# Tuning a nanobody against a ubiquinol-cytochrome C chaperone

The target is the ubiquinol-cytochrome C chaperone from Labrys.

Target sequence: MFGLFRNRARDAQIARLYDQILAQSRDPALFIEGRVPDTVEGRTDMMLLHLFLLMHRLNDEQGEIREIAQGVCDRFFAELDRAMREMGVGDLAVPKKMRKIADIYTGCSSSYGNALHKPDNEELTQVLLRNVYARDEARLPQARALAGYVRRASNALGDASLASLASGSLPFPTPALGESA

Starting nanobody, numbered sequentially along its chain: QVQLVESGGGLVQAGGSLRLSCAASRYTFSSFPMAWFRRAPGKEREFVAAISGSGRSTYYADSVKGRFTISRDHAKNTVSLQMNSLRPEDTAVYYCAIGIYLPYASNEEYYLYWGQGTRVTVSA

Structure prediction before any mutation:
């Protein structure tokens, strides 16, 4: 009885966290002021970035919060698989596309994680320029602004208690990607 | 990137047991599932067992259910396959793999990275 009741509560926590990752990744400031390409690829990049931020915060945790983190990641890939099929991607082609996105995520997670361990944003800016802006040097100012946002988001998640995060509350800051970059 | 190294293979008599181990280097995890597949001589590679990133959910092929147990150790970044009541038809090269999504665990197309394999021979 208690095990069944806890599973339903965990599903609700997972759903709330997943919804907040999606909502933050769709913030217009990322695409308008941040000039992230408003394409399927650019939208995917923002979703992967925000998933990474949560997983990076929780990656070394144990117990119930680790199960919640696992559930958010599982839901992300399940929804991506479903969305491809609903858009008409053939059933035989979906696994290859899923492998490509998952490989991108593992590479990005390594690169973003390594860059965040550095105290300045120089490496993080270059990683974002490469991953999000296709190495377009004209976008260096936007990549730098986005790096500032990513670091603020990482710090906000680091400062939040595990209890707050488990309740389904993600303290993402407002993307301030305007001229002050 | 991720490197997977299997160990624990060898020769064993029917009815015996072996424990396979797989270590994942660098990339520790692991929100992704891990699995064992096997390829018998002259056959295509087939699913054996999978375990979720958290270690709490497992899936088994019907042919090994009840005899094999998959487990995961996050501190050591390893996945293991305990194989009991071995039969000659279990003779194969066993491969460790990192996957994407547990509900498609038996579909090898949903696996990103593969180990080199370790040989298990079960004599009559």
């Amino acid at each position: 009885m208690f095990g069944l009741f806890r599973n339903r509560a965990r599903d609700a926590q997972i759903a709330r966290l997943y919804d907040q990752i999606l909502a933050q990744s769709r913030d217009p400031a990322l695409f308008i002021e941040g000039r992230v390409p408003d394409t399927v690829e650019g939208r995917t990049d923002m979703m992967l970035l925000h998933l990474f931020l949560l997983m990076h915060r929780l990656n070394d945790e144990q117990g119930e919060i680790r199960e919640i983190a696992q559930g958010v990641c599982d839901r992300f890939f399940a929804e991506l698989d479903r969305a491809m099929r609903e858009m008409g991607v053939g059933d035989l082609a979906v696994p290859k596309k899923m492998r490509k996105i998952a490989d991108i995520y593992t590479g990005c997670s390594s690169s973003y994680g390594n860059a965040l361990h550095k105290p300045d944003n120089e490496e993080l800016t270059q990683v974002l320029l490469r991953n999000v802006y296709a190495r377009d040097e004209a976008r260096l100012p936007q990549a730098r602004a986005l790096a500032g946002y990513v670091r603020r988001a990482s710090n906000a998640l680091g400062d939040a208690s595990l209890a707050s995060l488990a309740s389904g509350s993600l303290p993402f800051p407002t993307p301030a990607l305007g001229e002050s970059a | 990137q991720v490197q997977l190294v299997e160990s624990g293979g060898g020769l064993v008599q029917a009815g015996g047991s072996l424990r396979l181990s797989c270590a994942a280097s660098r990339y520790t995890f692991s929100s992704f599932p891990m699995a064992w597949f096997r390829r018998a001589p002259g056959k295509e590679r087939e699913f054996v067992a999978a375990i979720s990133g958290s270690g709490r959910s497992t899936y088994y092929a019907d042919s090994v259910k009840g005899r094999f147990t998959i487990s995961r150790d996050h501190a050591k970044n390893t996945v293991s396959l305990q194989m009991n009541s071995l039969r000659p038809e279990d003779t194969a090269v066993y491969y460790c793999a990192i996957g994407i999504y547990l509900p498609y665990a038996s579909n090898e197309e949903y696996y990103l990275y593969w180990g080199q394999g370790t040989r298990v021979t079960v004599s009559a």

Every complex here is modeled, and every binding outcome is a prediction rather than a measurement.

## Step 1: Y110->D

Q: The binder's Y110, in CDR3, hydrogen-bonds to target D81 and R85 and rests against P95 and M98. True or false: Y110->D strengthens predicted binding.

A: False; predicted binding gets far weaker, and Y110 stays. No reliable complex emerges. Aspartate is probably too short to replace these contacts, and it brings negative charge toward target D81.

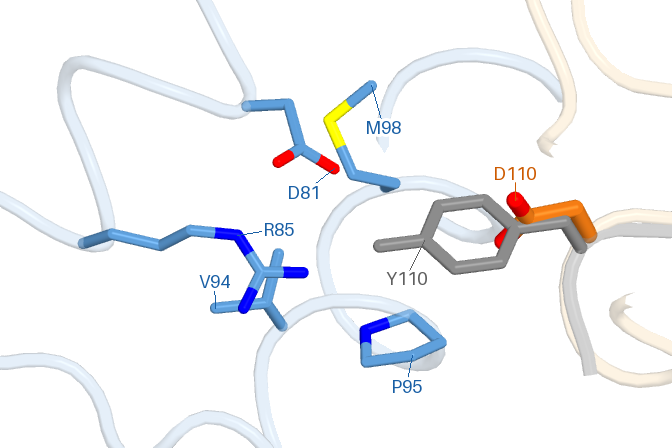
Y110->D is overlaid on the earlier pose near target D81, R85, P95 and M98, with the old side chain gray, the new one orange and target residues blue. Here and below, any dashes link polar atoms that lie close in one sampled model; only those that persist from model to model count as bonds in the text.

## Step 2: I100->M + Y101->F

Q: In CDR3, I100 touches target F77, M98, R99 and A102, while Y101 touches target A78. Is I100->M + Y101->F worth it?

A: Probably, yes. A gain in binding is predicted, and both mutations carry forward. M100 keeps all but the F77 contact, while F101 spreads across target D74, F77, A78 and D81. Elsewhere, binder S31 gains a hydrogen bond to target N59. Dropping the hydroxyl may let the ring settle against the helix, but neither mutation can be credited alone.

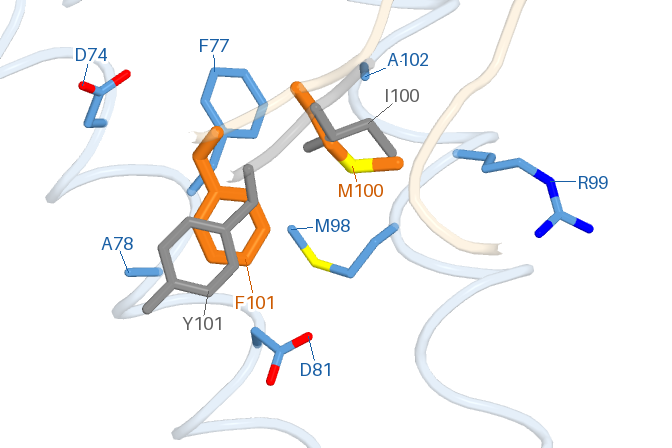
I100->M + Y101->F is shown with target D74, F77, A78, D81, M98, R99 and A102.

## Step 3: Y110->F

Q: Binder Y110 still hydrogen-bonds to target D81 and R85, and lies against D81, P95 and M98. Y110->F: keep or toss?

A: Toss; predicted binding is far worse than for the best design so far. The variant has no dependable placement. Only the hydroxyl is removed, which suggests that its hydrogen bonds anchor the loop.

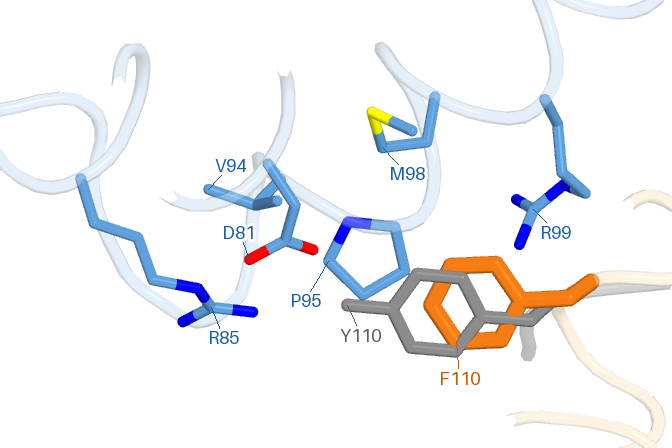
Y110->F is shown with target D81, R85, P95 and M98.

## Step 4: S54->T + E109->L

Q: S54 in CDR2 hydrogen-bonds to target E67 and Q70 and touches R66. E109 in CDR3 touches target P95 and holds R99 through a salt bridge and a backbone hydrogen bond. Is S54->T + E109->L a help, a hindrance, or neither?

A: A large predicted hindrance, so both are dropped. The modeled complex is uncertain. Leucine cannot form the salt bridge, and threonine's extra methyl may crowd its neighbors; either could be responsible.

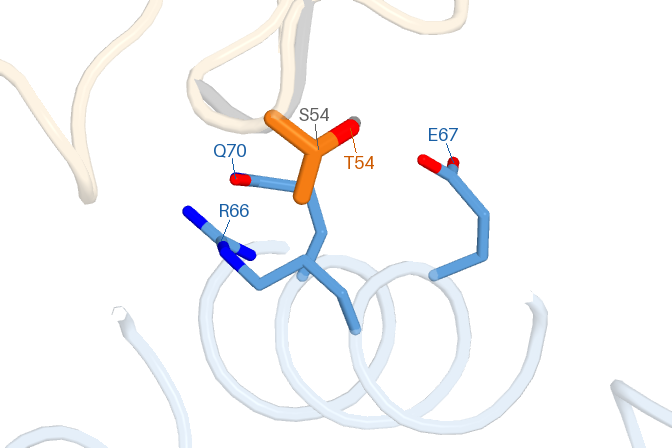
S54->T is overlaid on the earlier pose beside target R66, E67 and Q70.

## Step 5: F101->K

Q: F101 in CDR3 covers target D74, F77, A78 and D81. True or false: F101->K strengthens predicted binding.

A: False; it gets weaker in the model, and F101 stays. Lysine keeps only the A78 contact and forms no salt bridge with either aspartate. CDR1 also loses hydrogen bonds to target N59 and R66. Despite its acidic residues, this patch seems to prefer a broad ring to a positive charge.

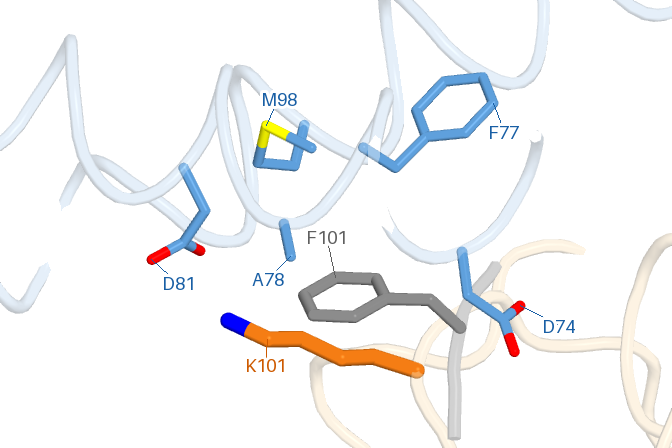
F101->K is shown with target D74, F77, A78 and D81.

## Step 6: Y111->W

Q: Y111 in CDR3 only grazes target R99. Is Y111->W worth making?

A: Probably not; binding is predicted to fall, so Y111 remains. Tryptophan makes no more of R99, while binder S30 and S54 lose backbone hydrogen bonds to target R66 and Q70, respectively. The larger ring may shift how the loops sit.

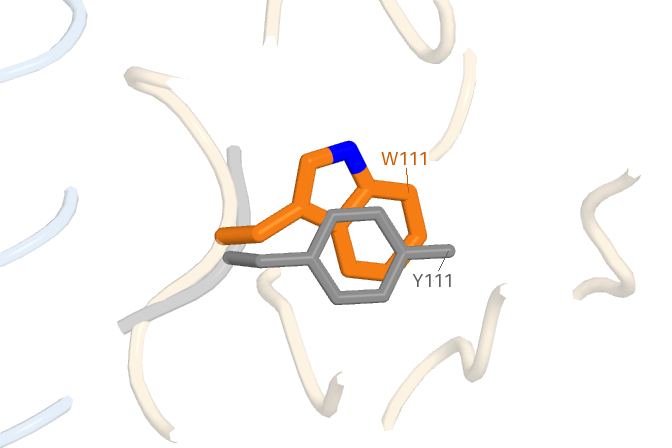
Y111->W is shown with no target residue close enough to draw.

## Step 7: E109->P

Q: Binder E109 leans on target P95 and pairs with R99 by charge and a backbone hydrogen bond. E109->P: keep or toss?

A: Toss; predicted binding worsens sharply, with no convincing bound arrangement. Proline removes the charge and restricts the backbone, which could disrupt both links to R99.

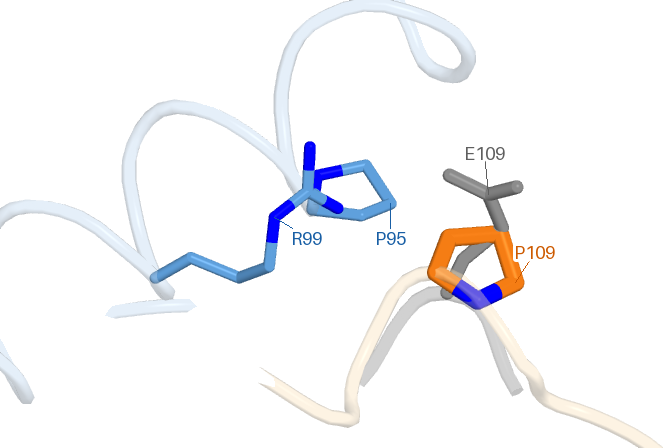
E109->P is overlaid on the earlier pose beside target P95 and R99.

## Step 8: G53->A

Q: G53 in CDR2 lightly brushes target R66 and Q70. What is your verdict on G53->A: help, hindrance, or neither?

A: A large predicted hindrance, so glycine stays. The binder cannot be placed with confidence. There may be no room for a methyl group, or the loop may need backbone angles that favor glycine.

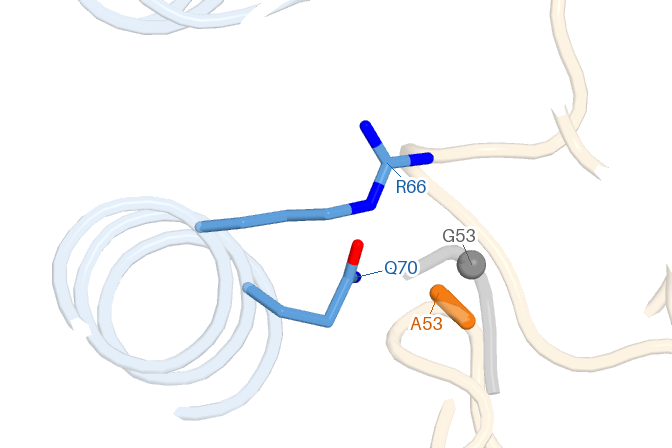
G53->A is shown with target R66 and Q70.

## Step 9: S31->K

Q: S31 in CDR1 hydrogen-bonds to target N59 and has a backbone hydrogen bond with Q70. True or false: S31->K strengthens predicted binding.

A: False; much weaker binding is expected, and S31 is retained. No trustworthy pose results. A long, charged lysine probably cannot fit where the small serine sits.

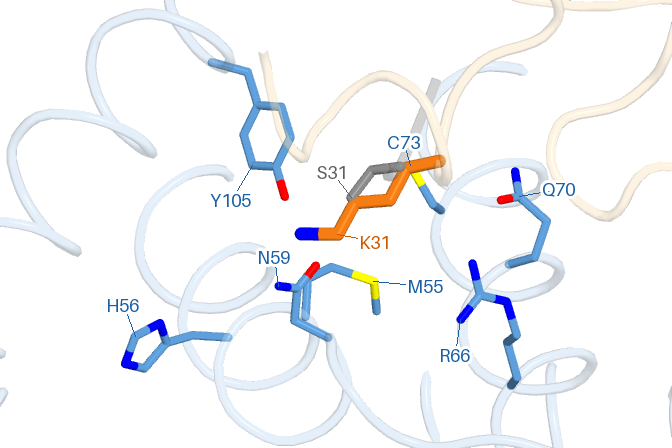
S31->K is shown with target M55, N59, R66, Q70 and C73.

## Step 10: S106->G

Q: S106 in CDR3 has no consistent contact with the target. Is S106->G worth it?

A: Probably, yes. Predicted binding rises, making this the best design so far. Glycine has no consistent contact either, so contacts do not explain the gain. Its flexibility might ease the loop into its bound shape.

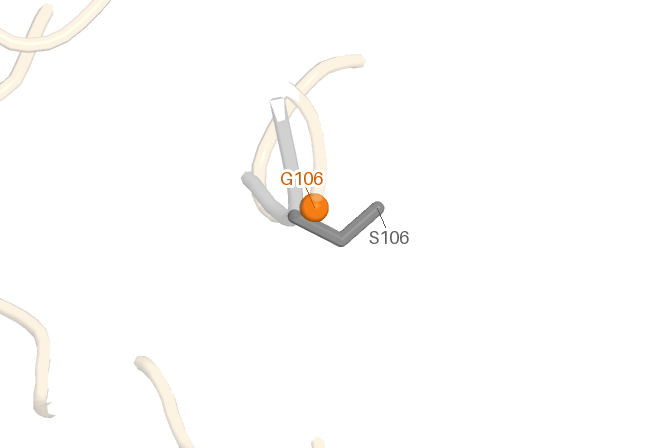
S106->G is shown with no target residue close enough to draw.

## Step 11: Y111->F

Q: Binder Y111 still just skims target R99. Y111->F: keep or toss?

A: Toss; predicted binding falls steeply. Phenylalanine skims R99 too. Binder Y104 gains contact with target D81, but CDR1 loses a contact with target T106 and a hydrogen bond to N59. These shifts hardly explain so large a loss; the hydroxyl may support the binder's own loop structure.

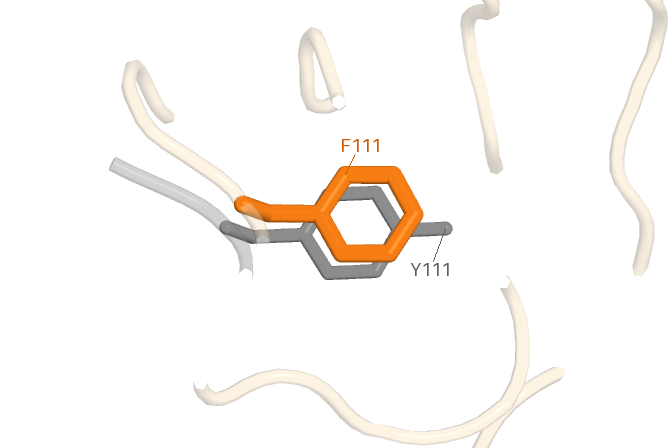
Y111->F is shown with no target residue close enough to draw.

## Step 12: E109->K

Q: Binder E109 now touches target P95 and keeps its backbone hydrogen bond with R99. Is E109->K a help, a hindrance, or neither?

A: A major predicted hindrance, so E109 stays. The pose is unreliable, but lysine plausibly repels target R99. Leucine, proline and lysine all remove the negative charge, a possible common cause, although leucine comes with a second mutation.

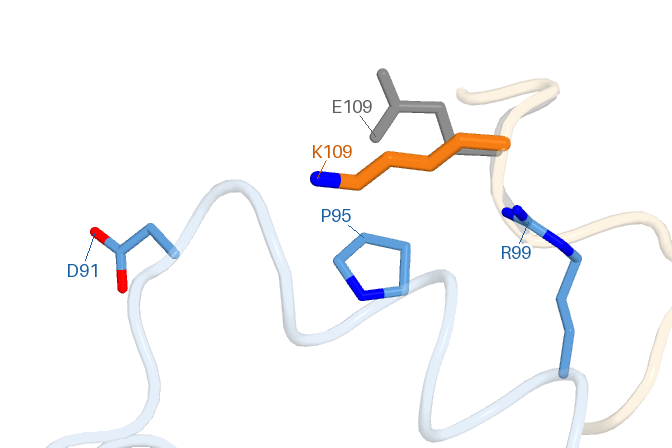
E109->K is overlaid on the earlier pose near target D91, P95 and R99.

## Step 13: P103->R

Q: P103 in CDR3 makes no lasting contact with the target. True or false: P103->R strengthens predicted binding.

A: True; modeled binding improves, and R103 joins the best design so far. Arginine only brushes target M1 and A78. CDR1 gains contact with target C73 but loses contacts with T106 and S110 and a backbone hydrogen bond to R66. This leaves the gain unexplained, though a freer backbone or attraction to target D81 might contribute.

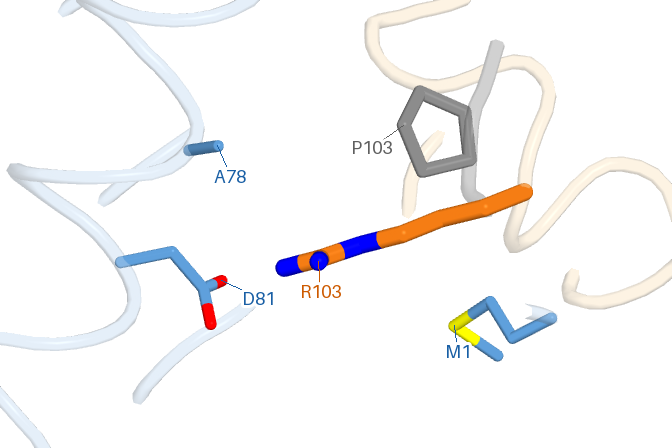
P103->R is shown with target M1, A78 and D81.

## Step 14: L112->I + Y113->F

Q: In CDR3, L112 sits against target R99, A102 and D103, while Y113 hydrogen-bonds to target D103 and touches T106. Is L112->I + Y113->F worth making?

A: Probably not; a large drop in binding is predicted, and neither is kept. No clear binding mode appears. Phenylalanine lacks the hydrogen-bonding hydroxyl, and isoleucine's earlier branch may spoil the fit, but their effects cannot be separated.

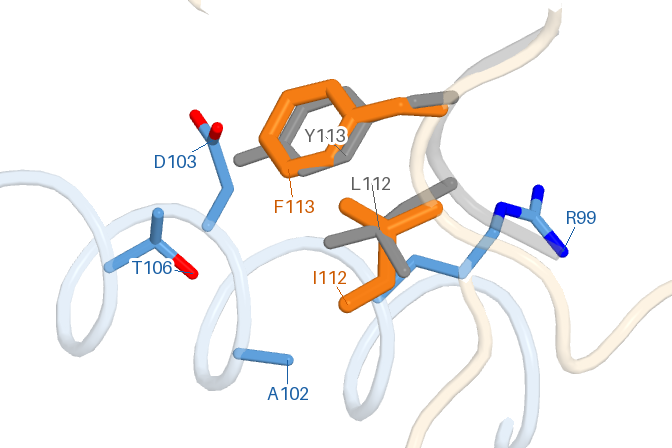
L112->I + Y113->F is shown with target R99, A102, D103 and T106.

## Step 15: R56->E

Q: R56 in CDR2 rests on target E67, close to the target's positively charged R10. R56->E: keep or toss?

A: Toss; predicted binding is far worse. Glutamate forms a salt bridge with R10 but lies against the equally negative E67. Binder F32 also trades target A102 for Y105. Repulsion from E67 may outweigh the new charge pair.

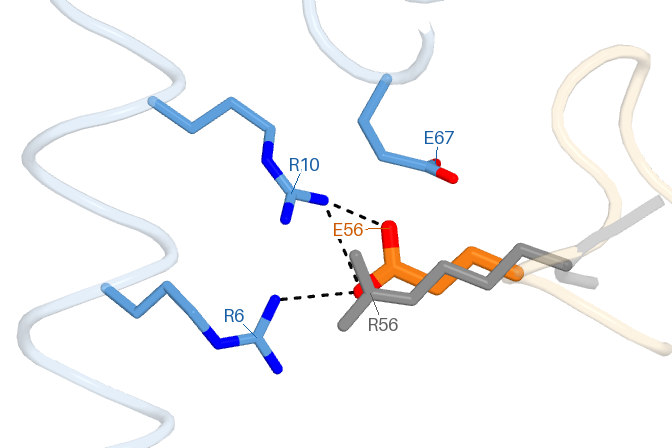
R56->E is shown with target R6, R10 and E67.

## What this target wants from a binder

The best design overall carries I100->M + Y101->F + P103->R + S106->G and is predicted to bind far better than the start, with a confidently modeled interface.

Final sequence: QVQLVESGGGLVQAGGSLRLSCAASRYTFSSFPMAWFRRAPGKEREFVAAISGSGRSTYYADSVKGRFTISRDHAKNTVSLQMNSLRPEDTAVYYCAIGMFLRYAGNEEYYLYWGQGTRVTVSA

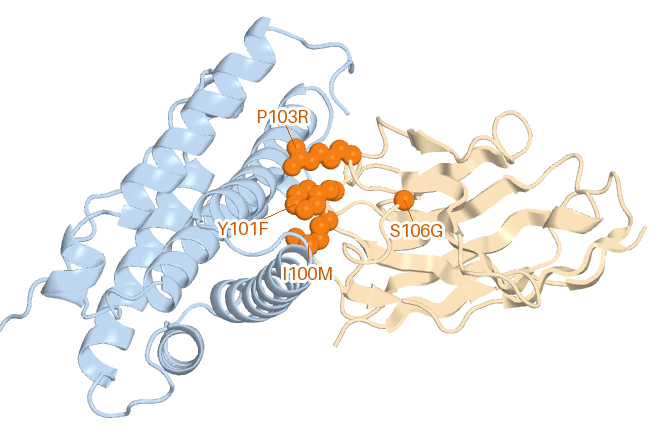
The final complex shows the target in pale blue, the binder in pale orange and the mutated side chains as orange spheres.

The predictions favor a hydrophobic center, with binder F32, M100 and F101 gathered around target F77, and L112 against target A102. Polar anchors surround it: binder Y110 offers a hydroxyl to target D81 and R85, binder E109 a negative charge to target R99, and binder Y113 a hydrogen bond to target D103.

Near target R66 and Q70, the models favor the binder's small S31 and G53, alongside a hydrogen-bonding S54. Where CDR3 makes little direct contact, they prefer R103, G106 and Y111.

The predictions argue against added bulk at binder positions 31 and 53, glutamate at 56, lysine at 101, losing the acid at 109, removing the hydroxyl at 110 or 111, and the paired L112->I + Y113->F.